Nanobody design against a SPOR domain

The target is a SPOR domain-containing protein from Acetobacteraceae.

Target sequence: TLAALPAAAAPPSPVRSTGGVVVQLGALDSESGARSEWDRLARRAPEALQGRTPQVLRFERDGYPTMWRLRTGGFDSRDSASSFCDTIKSRGGACAVIGG

Starting nanobody, numbered sequentially along the chain: QVQLQESGGGLVQAGGSLRLSCAAAGRTISDYATGWFRQAPGKEREFVGTMRPVRGTTYYADSVKGRFIISRDNAKNTVYLQMNSLKPEDTAVYYCAATDNGFLVEDEVDYWGQGTQVTVSS

The two are predicted to dock like this:
């Protein structure tokens, strides 16, 4: 049975992003694990995740285990994404700015 | 900035064991996804394994699963690679790596060590 791909392609966002500035919040070994990580972070940093939506992307590459990347977008700038990541890291999460 | 320095490489007979160390300076290593890559002569660098930040769940390439174990000593700010049941095909330069995005993928590594040679003789 094939895993569903992609689980959440480009969820709708009201923000006007200039170049696909997104952050990666982690990578988990299942789609449900990635969604659970989102829920965990939403409880730990509700002000940061309010109004945002998860992007759960399957990662497959030769030589690596299959993982599901947890990302979110909608950042006006790399600075705002970086500030968001500082908050997430302070609450026990992983976060890196991707793109831009 | 994180500085990573590998040590513990050397020559070992097939079937043997070796433990590599990766000492970190500048930042607390447990805040990063950390782990190991290796590059055999004439081949592309390949993923060996990673340890997630904080909780320390580990993931491995199929070729080393069950033989290699990644661990961390937070007091020494050091990550280890215990390599057991070594085979000649494990011969490579081993690199320590770290990233803050939660999982090591080669083109997303933020910090690399300089590498340590492991040679497994038959």
């Amino acid at each position: 049975t094939l895993a569903a791909l992609p689980a959440a392609a480009a969820p709708p966002s009201p923000v006007r992003s200039t170049g696909g500035v997104v952050v990666q919040l982690g990578a988990l070994d299942s789609e449900s694990g990635a969604r659970s990580e989102w829920d965990r972070l939403a409880r730990r940093a509700p002000e940061a995740l309010q109004g945002r939506t998860p992007q759960v992307l399957r990662f497959e590459r030769d030589g690596y285990p299959t993982m599901w990347r947890l990302r979110t977008g909608g950042f006006d700038s790399r600075d705002s994404a970086s500030s968001f990541c500082d908050t997430i890291k302070s609450r026990g999460g992983a976060c890196a700015v991707i793109g831009g | 900035q994180v500085q990573l320095q590998e040590s513990g490489g050397g020559l070992v007979q097939a079937g043997g064991s070796l433990r590599l160390s990766c000492a970190a300076a500048g930042r607390t290593i447990s805040d990063y996804a950390t782990g190991w890559f290796r590059q055999a002569p004439g081949k592309e660098r390949e993923f060996v394994g990673t340890m997630r930040p904080v909780r320390g769940t580990t993931y491995y390439a199929d070729s080393v699963k069950g033989r290699f174990i990644i661990s961390r000593d937070n007091a020494k700010n050091t990550v280890y690679l215990q390599m057991n049941s070594l085979k000649p095909e494990d011969t490579a330069v081993y690199y320590c790596a770290a990233t803050d995005n939660g999982f090591l993928v080669e083109d997303e590594v933020d910090y690399w060590g300089q590498g340590t040679q492991v040679t497994v003789s038959s």

All structures and outcomes here come from computation rather than experiment.

1. Problem: What happens to binding when the binder carries Asn101 to Leu, Asp107 to Gln and Glu108 to Asp? Solution: Predicted binding deteriorates sharply. In the parent, the best design so far, these CDR3 residues hydrogen-bond through the backbone to target Gln24 and form salt bridges with target Arg61 and Arg69, respectively. The variant has no reliable placement. Removing one charge and shortening another side chain may weaken both bridges.

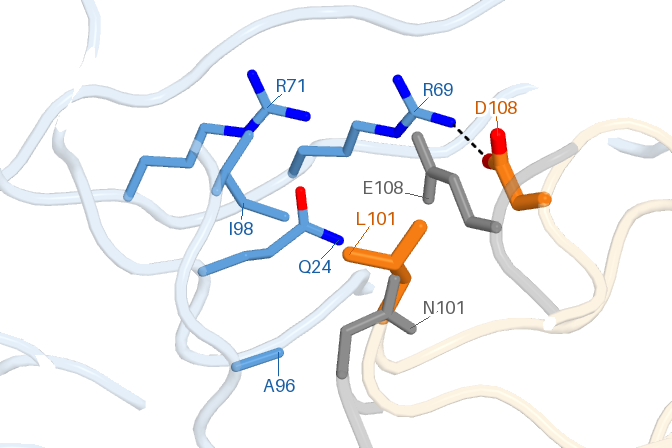
Asn101 to Leu and Glu108 to Asp near target Gln24 and Arg69, with old side chains gray, new ones orange and target residues blue. These views use one predicted model apiece and draw its polar contacts as dashes; the text goes by what most predictions agree on, which may be fewer bonds.

2. Problem: Is the binder mutation Leu104 to Tyr likely to hurt the interaction? Solution: Yes, it likely hurts badly. This CDR3 leucine only grazes target Tyr64, yet tyrosine leaves the binding arrangement uncertain. The contacts do not explain so large a loss.

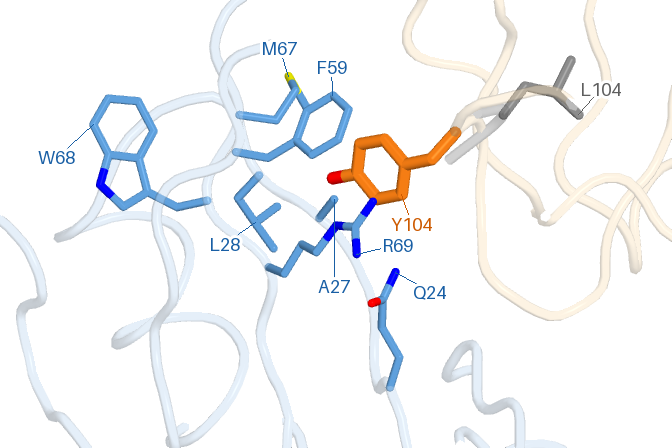
Leu104 to Tyr, overlaid on the parent's pose, near target Phe59, Met67 and Arg69.

3. Problem: Is binding preserved, improved or reduced following Glu108 to Gln in the binder? Solution: Reduced, by prediction. The salt bridge to target Arg69 becomes a hydrogen bond, and binder Asn101 stops resting against target Gln24. The amide still reaches the arginine, so the missing charge probably matters.

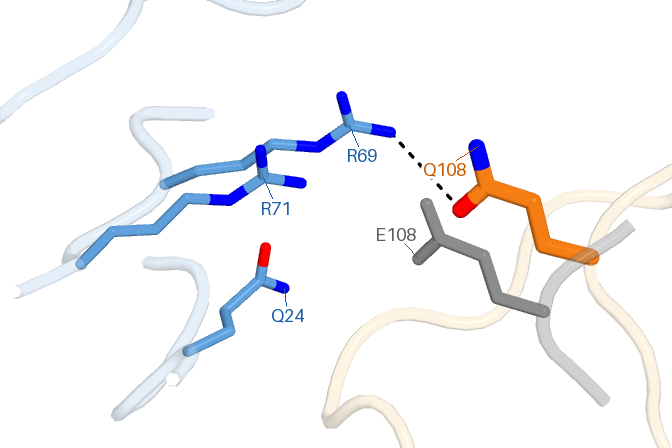
Glu108 to Gln near target Gln24, Arg69 and Arg71.

4. Problem: What happens when the binder carries Tyr59 to Leu and Phe103 to Tyr? Solution: Binding probably deteriorates. In CDR2, Leu59 keeps target Asp29 but trades Met67 for Pro65. In CDR3, Tyr103 keeps target Ala27 and Met67 but leaves Pro65. Binder Asn101 also loses its hydrogen bond and packing with target Gln24. A hydroxyl may suit this nonpolar patch poorly, though either mutation could be responsible.

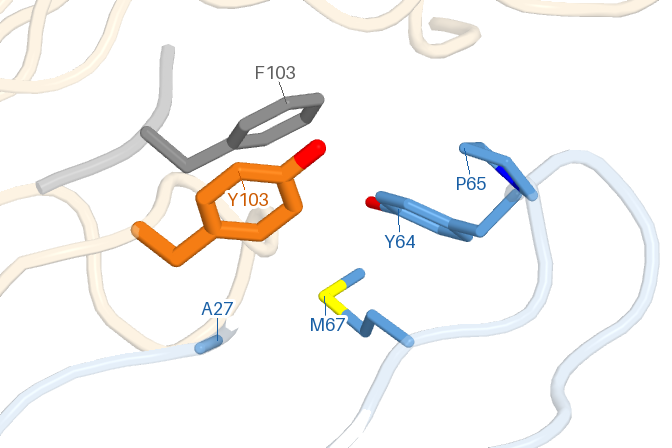
Phe103 to Tyr near target Ala27, Pro65 and Met67.

5. Problem: Is Arg55 to Lys in the binder likely to hurt? Solution: Yes, it likely does. This CDR2 arginine lies against Arg40 on the target's helix despite their like charges. Lysine keeps the charge but makes no lasting contact, suggesting that the flat arginine head provides useful packing.

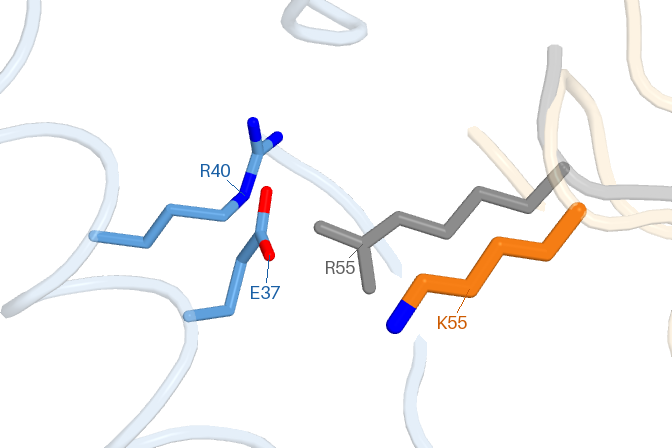
Arg55 to Lys near target Glu37 and Arg40.

6. Problem: Is binding preserved, improved or reduced following Arg55 to Ile and Phe103 to Ile in the binder? Solution: It is predicted to be reduced. Ile55 loses the helix, as lysine did. Ile103 keeps target Ala27 but exchanges Pro65 and Met67 for Phe59 and Arg69. The binder shifts, its Arg52 gaining a hydrogen bond to the target's Ala27 backbone and its Asn101 losing packing on target Gln24. Losing the helix plausibly contributes.

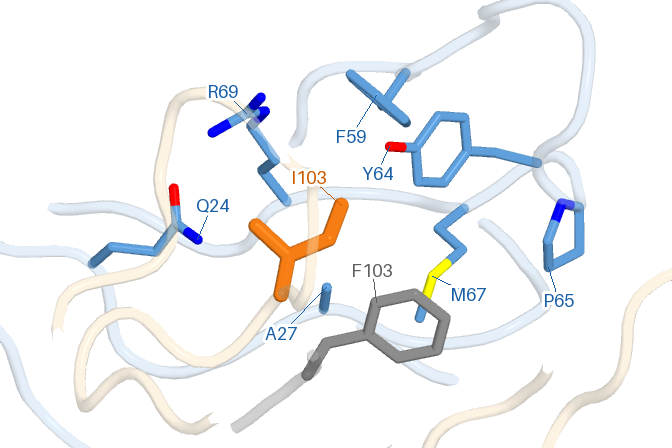
Phe103 to Ile near target Ala27, Phe59, Met67 and Arg69.

7. Problem: What happens when the binder carries Arg55 to Tyr, Glu106 to Gln and Glu108 to Asp? Solution: Binding probably deteriorates greatly. The parent's residues contact target Arg40, Tyr64 (by a backbone hydrogen bond) and Arg69, respectively, while the variant cannot be placed with confidence. Asp108, shared with trial 1, may be too short for its salt bridge, but it is never tested alone.

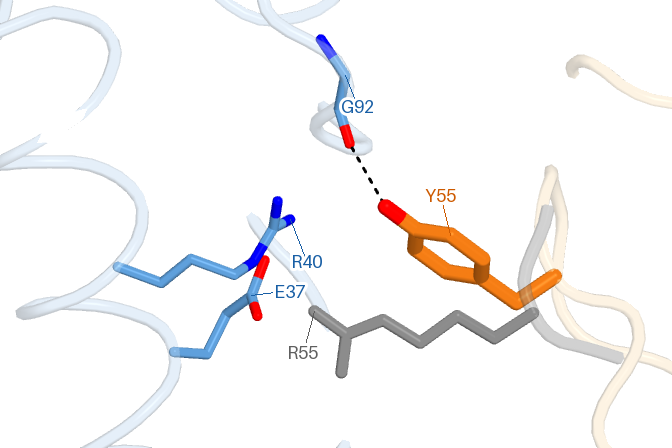
Arg55 to Tyr near target Glu37, Arg40 and Gly92.

8. Problem: Is Arg52 to Asp in the binder likely to hurt? Solution: No, it should actually help. This CDR2 arginine brushes target Ala27 and Leu28, and aspartate brushes only Ala27, while binder Val54 now settles against target Gly93. Shedding bulk or positive charge near an arginine-rich surface may let the loop sit better. This variant becomes the parent.

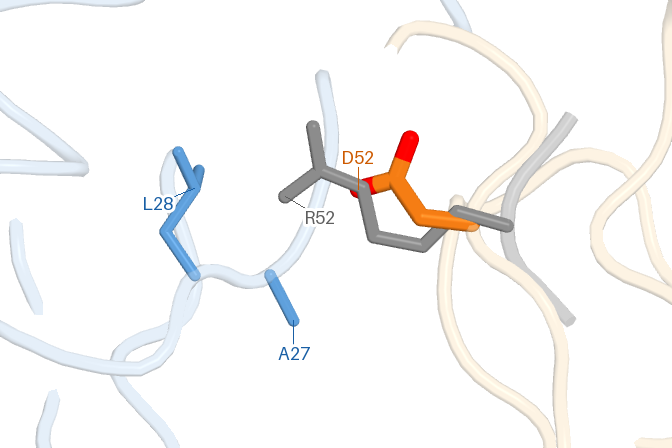
Arg52 to Asp near target Ala27 and Leu28.

9. Problem: Is binding preserved, improved or reduced following Tyr59 to His and Asn101 to Asp in the binder? Solution: Greatly reduced, by prediction. His59 keeps target Met67 and hydrogen-bonds to Asp29, but Asp101 loses its hold on target Gln24. Binder Asp100 leaves target Lys89 and Ala96, and binder Phe103 trades target Pro65 for Phe59. The new hydrogen bond apparently cannot offset the disturbed CDR3.

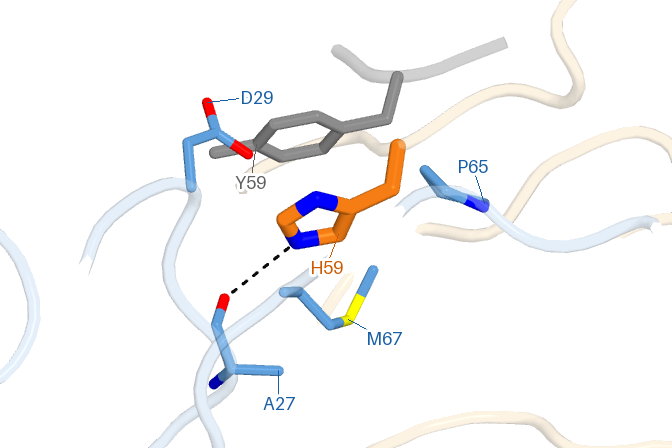
Tyr59 to His near target Asp29 and Met67.

10. Problem: What happens when the binder carries Asp100 to Asn, Leu104 to Trp and Asp107 to Gly? Solution: Predicted binding falls steeply, and no dependable pose emerges. These CDR3 changes remove the charges paired with target Lys89 and Arg61 and enlarge the residue beside target Tyr64. Trial 2 makes the aromatic ring at 104 a suspect, although the causes cannot be separated.

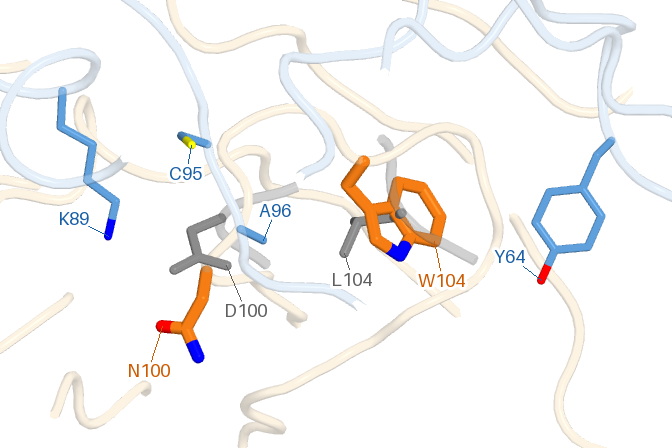
Asp100 to Asn and Leu104 to Trp, overlaid on the parent's pose, near target Tyr64, Lys89 and Cys95.

11. Problem: Are Val54 to Pro and Asp100 to Arg in the binder likely to hurt? Solution: Yes, likely a great deal. Pro54 contacts target Lys89 and Ala94 instead of Gly93. Arg100 loses the salt bridge to target Lys89 and the backbone hydrogen bond with Cys95, merely skimming the neighbouring strand. Smaller contacts rearrange elsewhere. A long positive side chain near the target's lysine is a plausible cause.

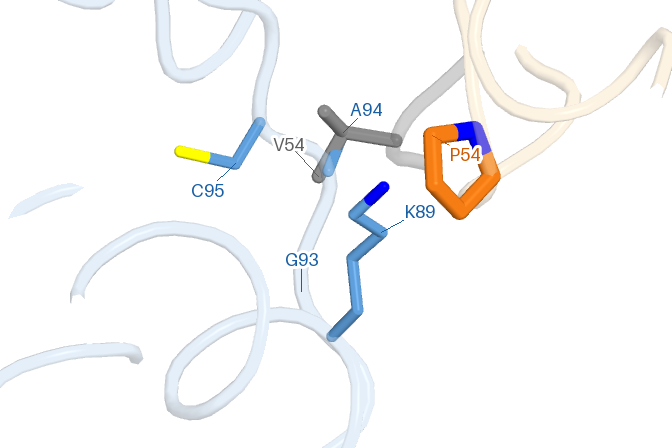
Val54 to Pro, with the parent overlaid on the new pose, near target Lys89, Gly93 and Ala94.

12. Problem: Is binding preserved, improved or reduced following Asp52 to Thr, Asn101 to Asp and Gly102 to Phe in the binder? Solution: It is predicted to be much reduced. Thr52 still just brushes target Ala27, and Asp101 hydrogen-bonds to target Gln24 but stops packing there. In CDR3, Phe102 covers target Gln24 to Gly26 and Ala94 to Ala96, where glycine made little contact. However, binder Val54 leaves target Gly93, and binder Asp100 leaves Lys89 and Ala96. Asp101, shared with trial 9, may be the liability.

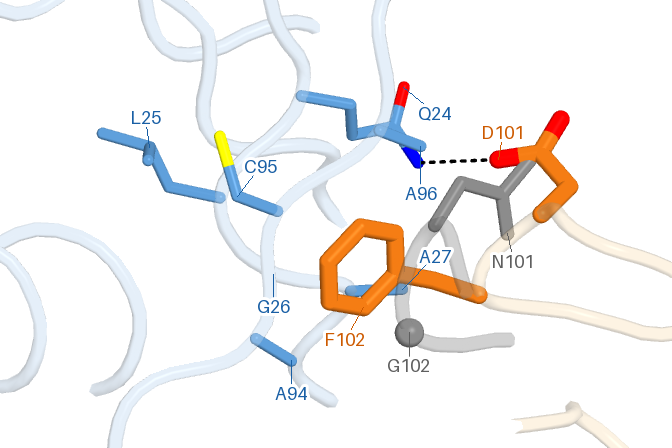
Gly102 to Phe and Asn101 to Asp near target Gln24, Gly26 and Ala94 to Ala96.

13. Problem: What happens when the binder carries Asp107 to Asn? Solution: Binding probably deteriorates. The salt bridge with Arg61, on a target loop, fades to a glancing contact. The two side chains are similar in size, which points to charge as the useful feature.

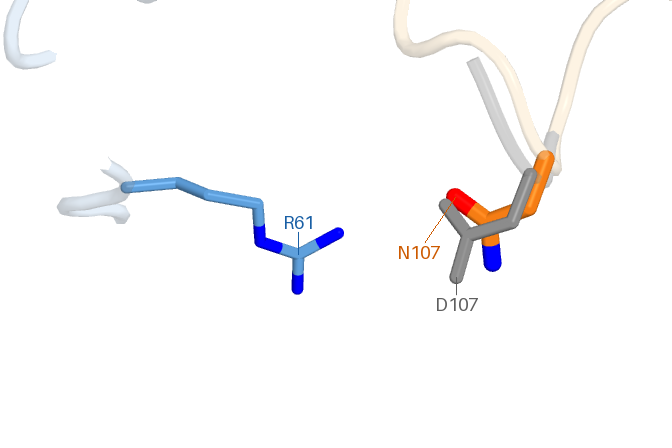
Asp107 to Asn near target Arg61.

14. Problem: Are Val54 to Pro and Gly102 to Leu in the binder likely to hurt? Solution: No, they should help. Pro54 keeps target Gly93 and adds Ala94, while Leu102 fills the surface that phenylalanine covered in trial 12. Binder Phe103 gains target Phe59 and Tyr64. The added nonpolar packing apparently outweighs binder Asp100 leaving target Lys89 and Ala96, and binder Asn101 no longer resting on Gln24. Neither mutation is isolated, and both pass into the new parent.

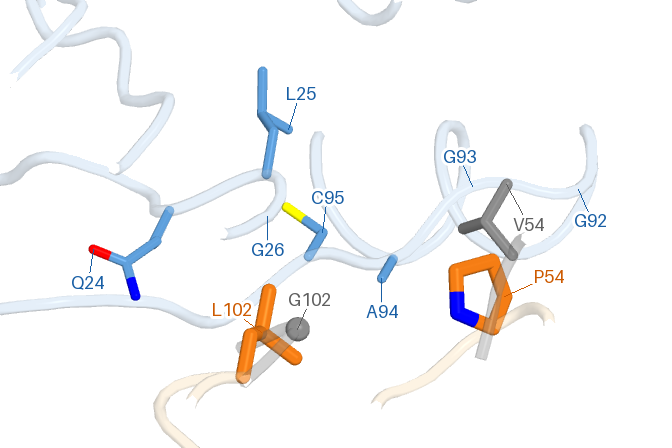
Gly102 to Leu and Val54 to Pro near target Gln24 to Gly26 and Gly92 to Cys95.

15. Problem: Is binding preserved, improved or reduced following Arg55 to Tyr, Asp100 to Asn and Phe103 to Leu in the binder? Solution: Improved, by prediction. In this parent, Arg55 forms a salt bridge with target Glu37 but sits near the like-charged Arg40. Tyr55 packs against and hydrogen-bonds to both, without that repulsion. Position 100 already just grazes target Ala96, so its charge may be dispensable. Leu103 keeps target Ala27, Phe59 and Met67 and trades Tyr64 for Arg69, while binder framework Phe37 picks up Tyr64. All three carry forward and share the credit. Tyr55 and Asn100 fared poorly in earlier combinations, so context evidently matters.

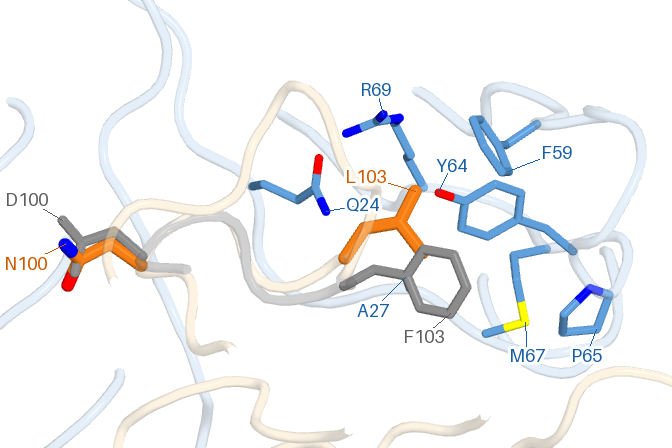
Phe103 to Leu and Asp100 to Asn, with target Ala27, Phe59, Met67 and Arg69.

16. Problem: What happens when the binder carries Val105 to Met? Solution: Binding probably deteriorates. Methionine keeps this CDR3 position against target Phe59 and Tyr64, but binder Glu108 loses its salt bridge to target Arg69. The longer side chain may nudge the loop out of place.

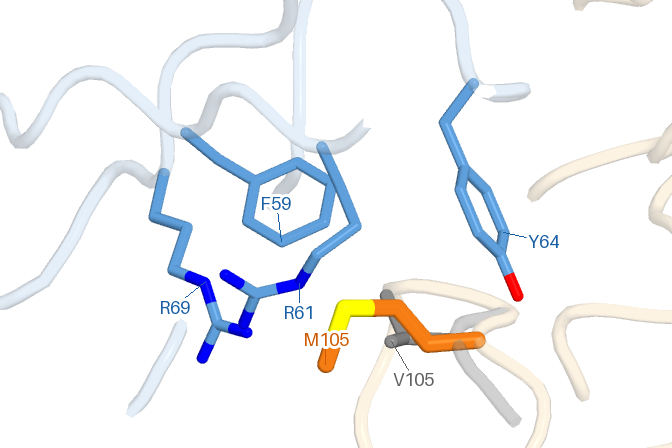
Val105 to Met near target Phe59, Tyr64 and Arg69.

The best design comes from trial 15 and is predicted to bind far better than the start, with a confidently modelled interface. It carries Arg52 to Asp, Val54 to Pro, Arg55 to Tyr, Asp100 to Asn, Gly102 to Leu and Phe103 to Leu.

Final sequence: QVQLQESGGGLVQAGGSLRLSCAAAGRTISDYATGWFRQAPGKEREFVGTMDPPYGTTYYADSVKGRFIISRDNAKNTVYLQMNSLKPEDTAVYYCAATNNLLLVEDEVDYWGQGTQVTVSS

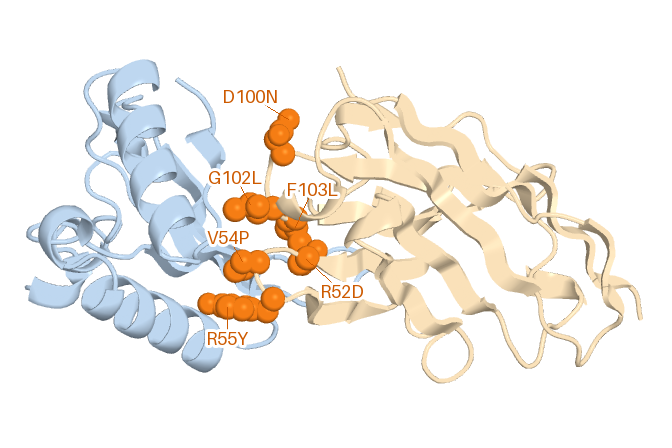
The final complex, with the target pale blue, the binder pale orange and mutated side chains as orange spheres.

The predictions favor a CDR3 that combines nonpolar packing with acidic anchors. Binder Leu102 covers target Gln24, Leu25 and Ala94 to Ala96, Leu103 meets Ala27, Phe59 and Met67, and compact Val105 meets Phe59 and Tyr64. Binder Asp107 and Glu108 pair with target Arg61 and Arg69, while Asn101 and Glu106 make backbone hydrogen bonds to target Gln24 and Tyr64.

In CDR2, they favor aspartate over arginine at 52. The best combination also has Pro54 against the target's Gly92 to Ala94 loop, Tyr55 spanning target Glu37 and Arg40, and Tyr59 on target Asp29 and Met67. Framework Phe37 and Phe47 cradle target Tyr64.

The predictions argue against neutralizing binder positions 107 or 108, and against aromatic rings at 104, methionine at 105 and lysine at 55. Arg100, Asp101 and Asp108 in the binder also look unfavorable, though they are seen only alongside other mutations.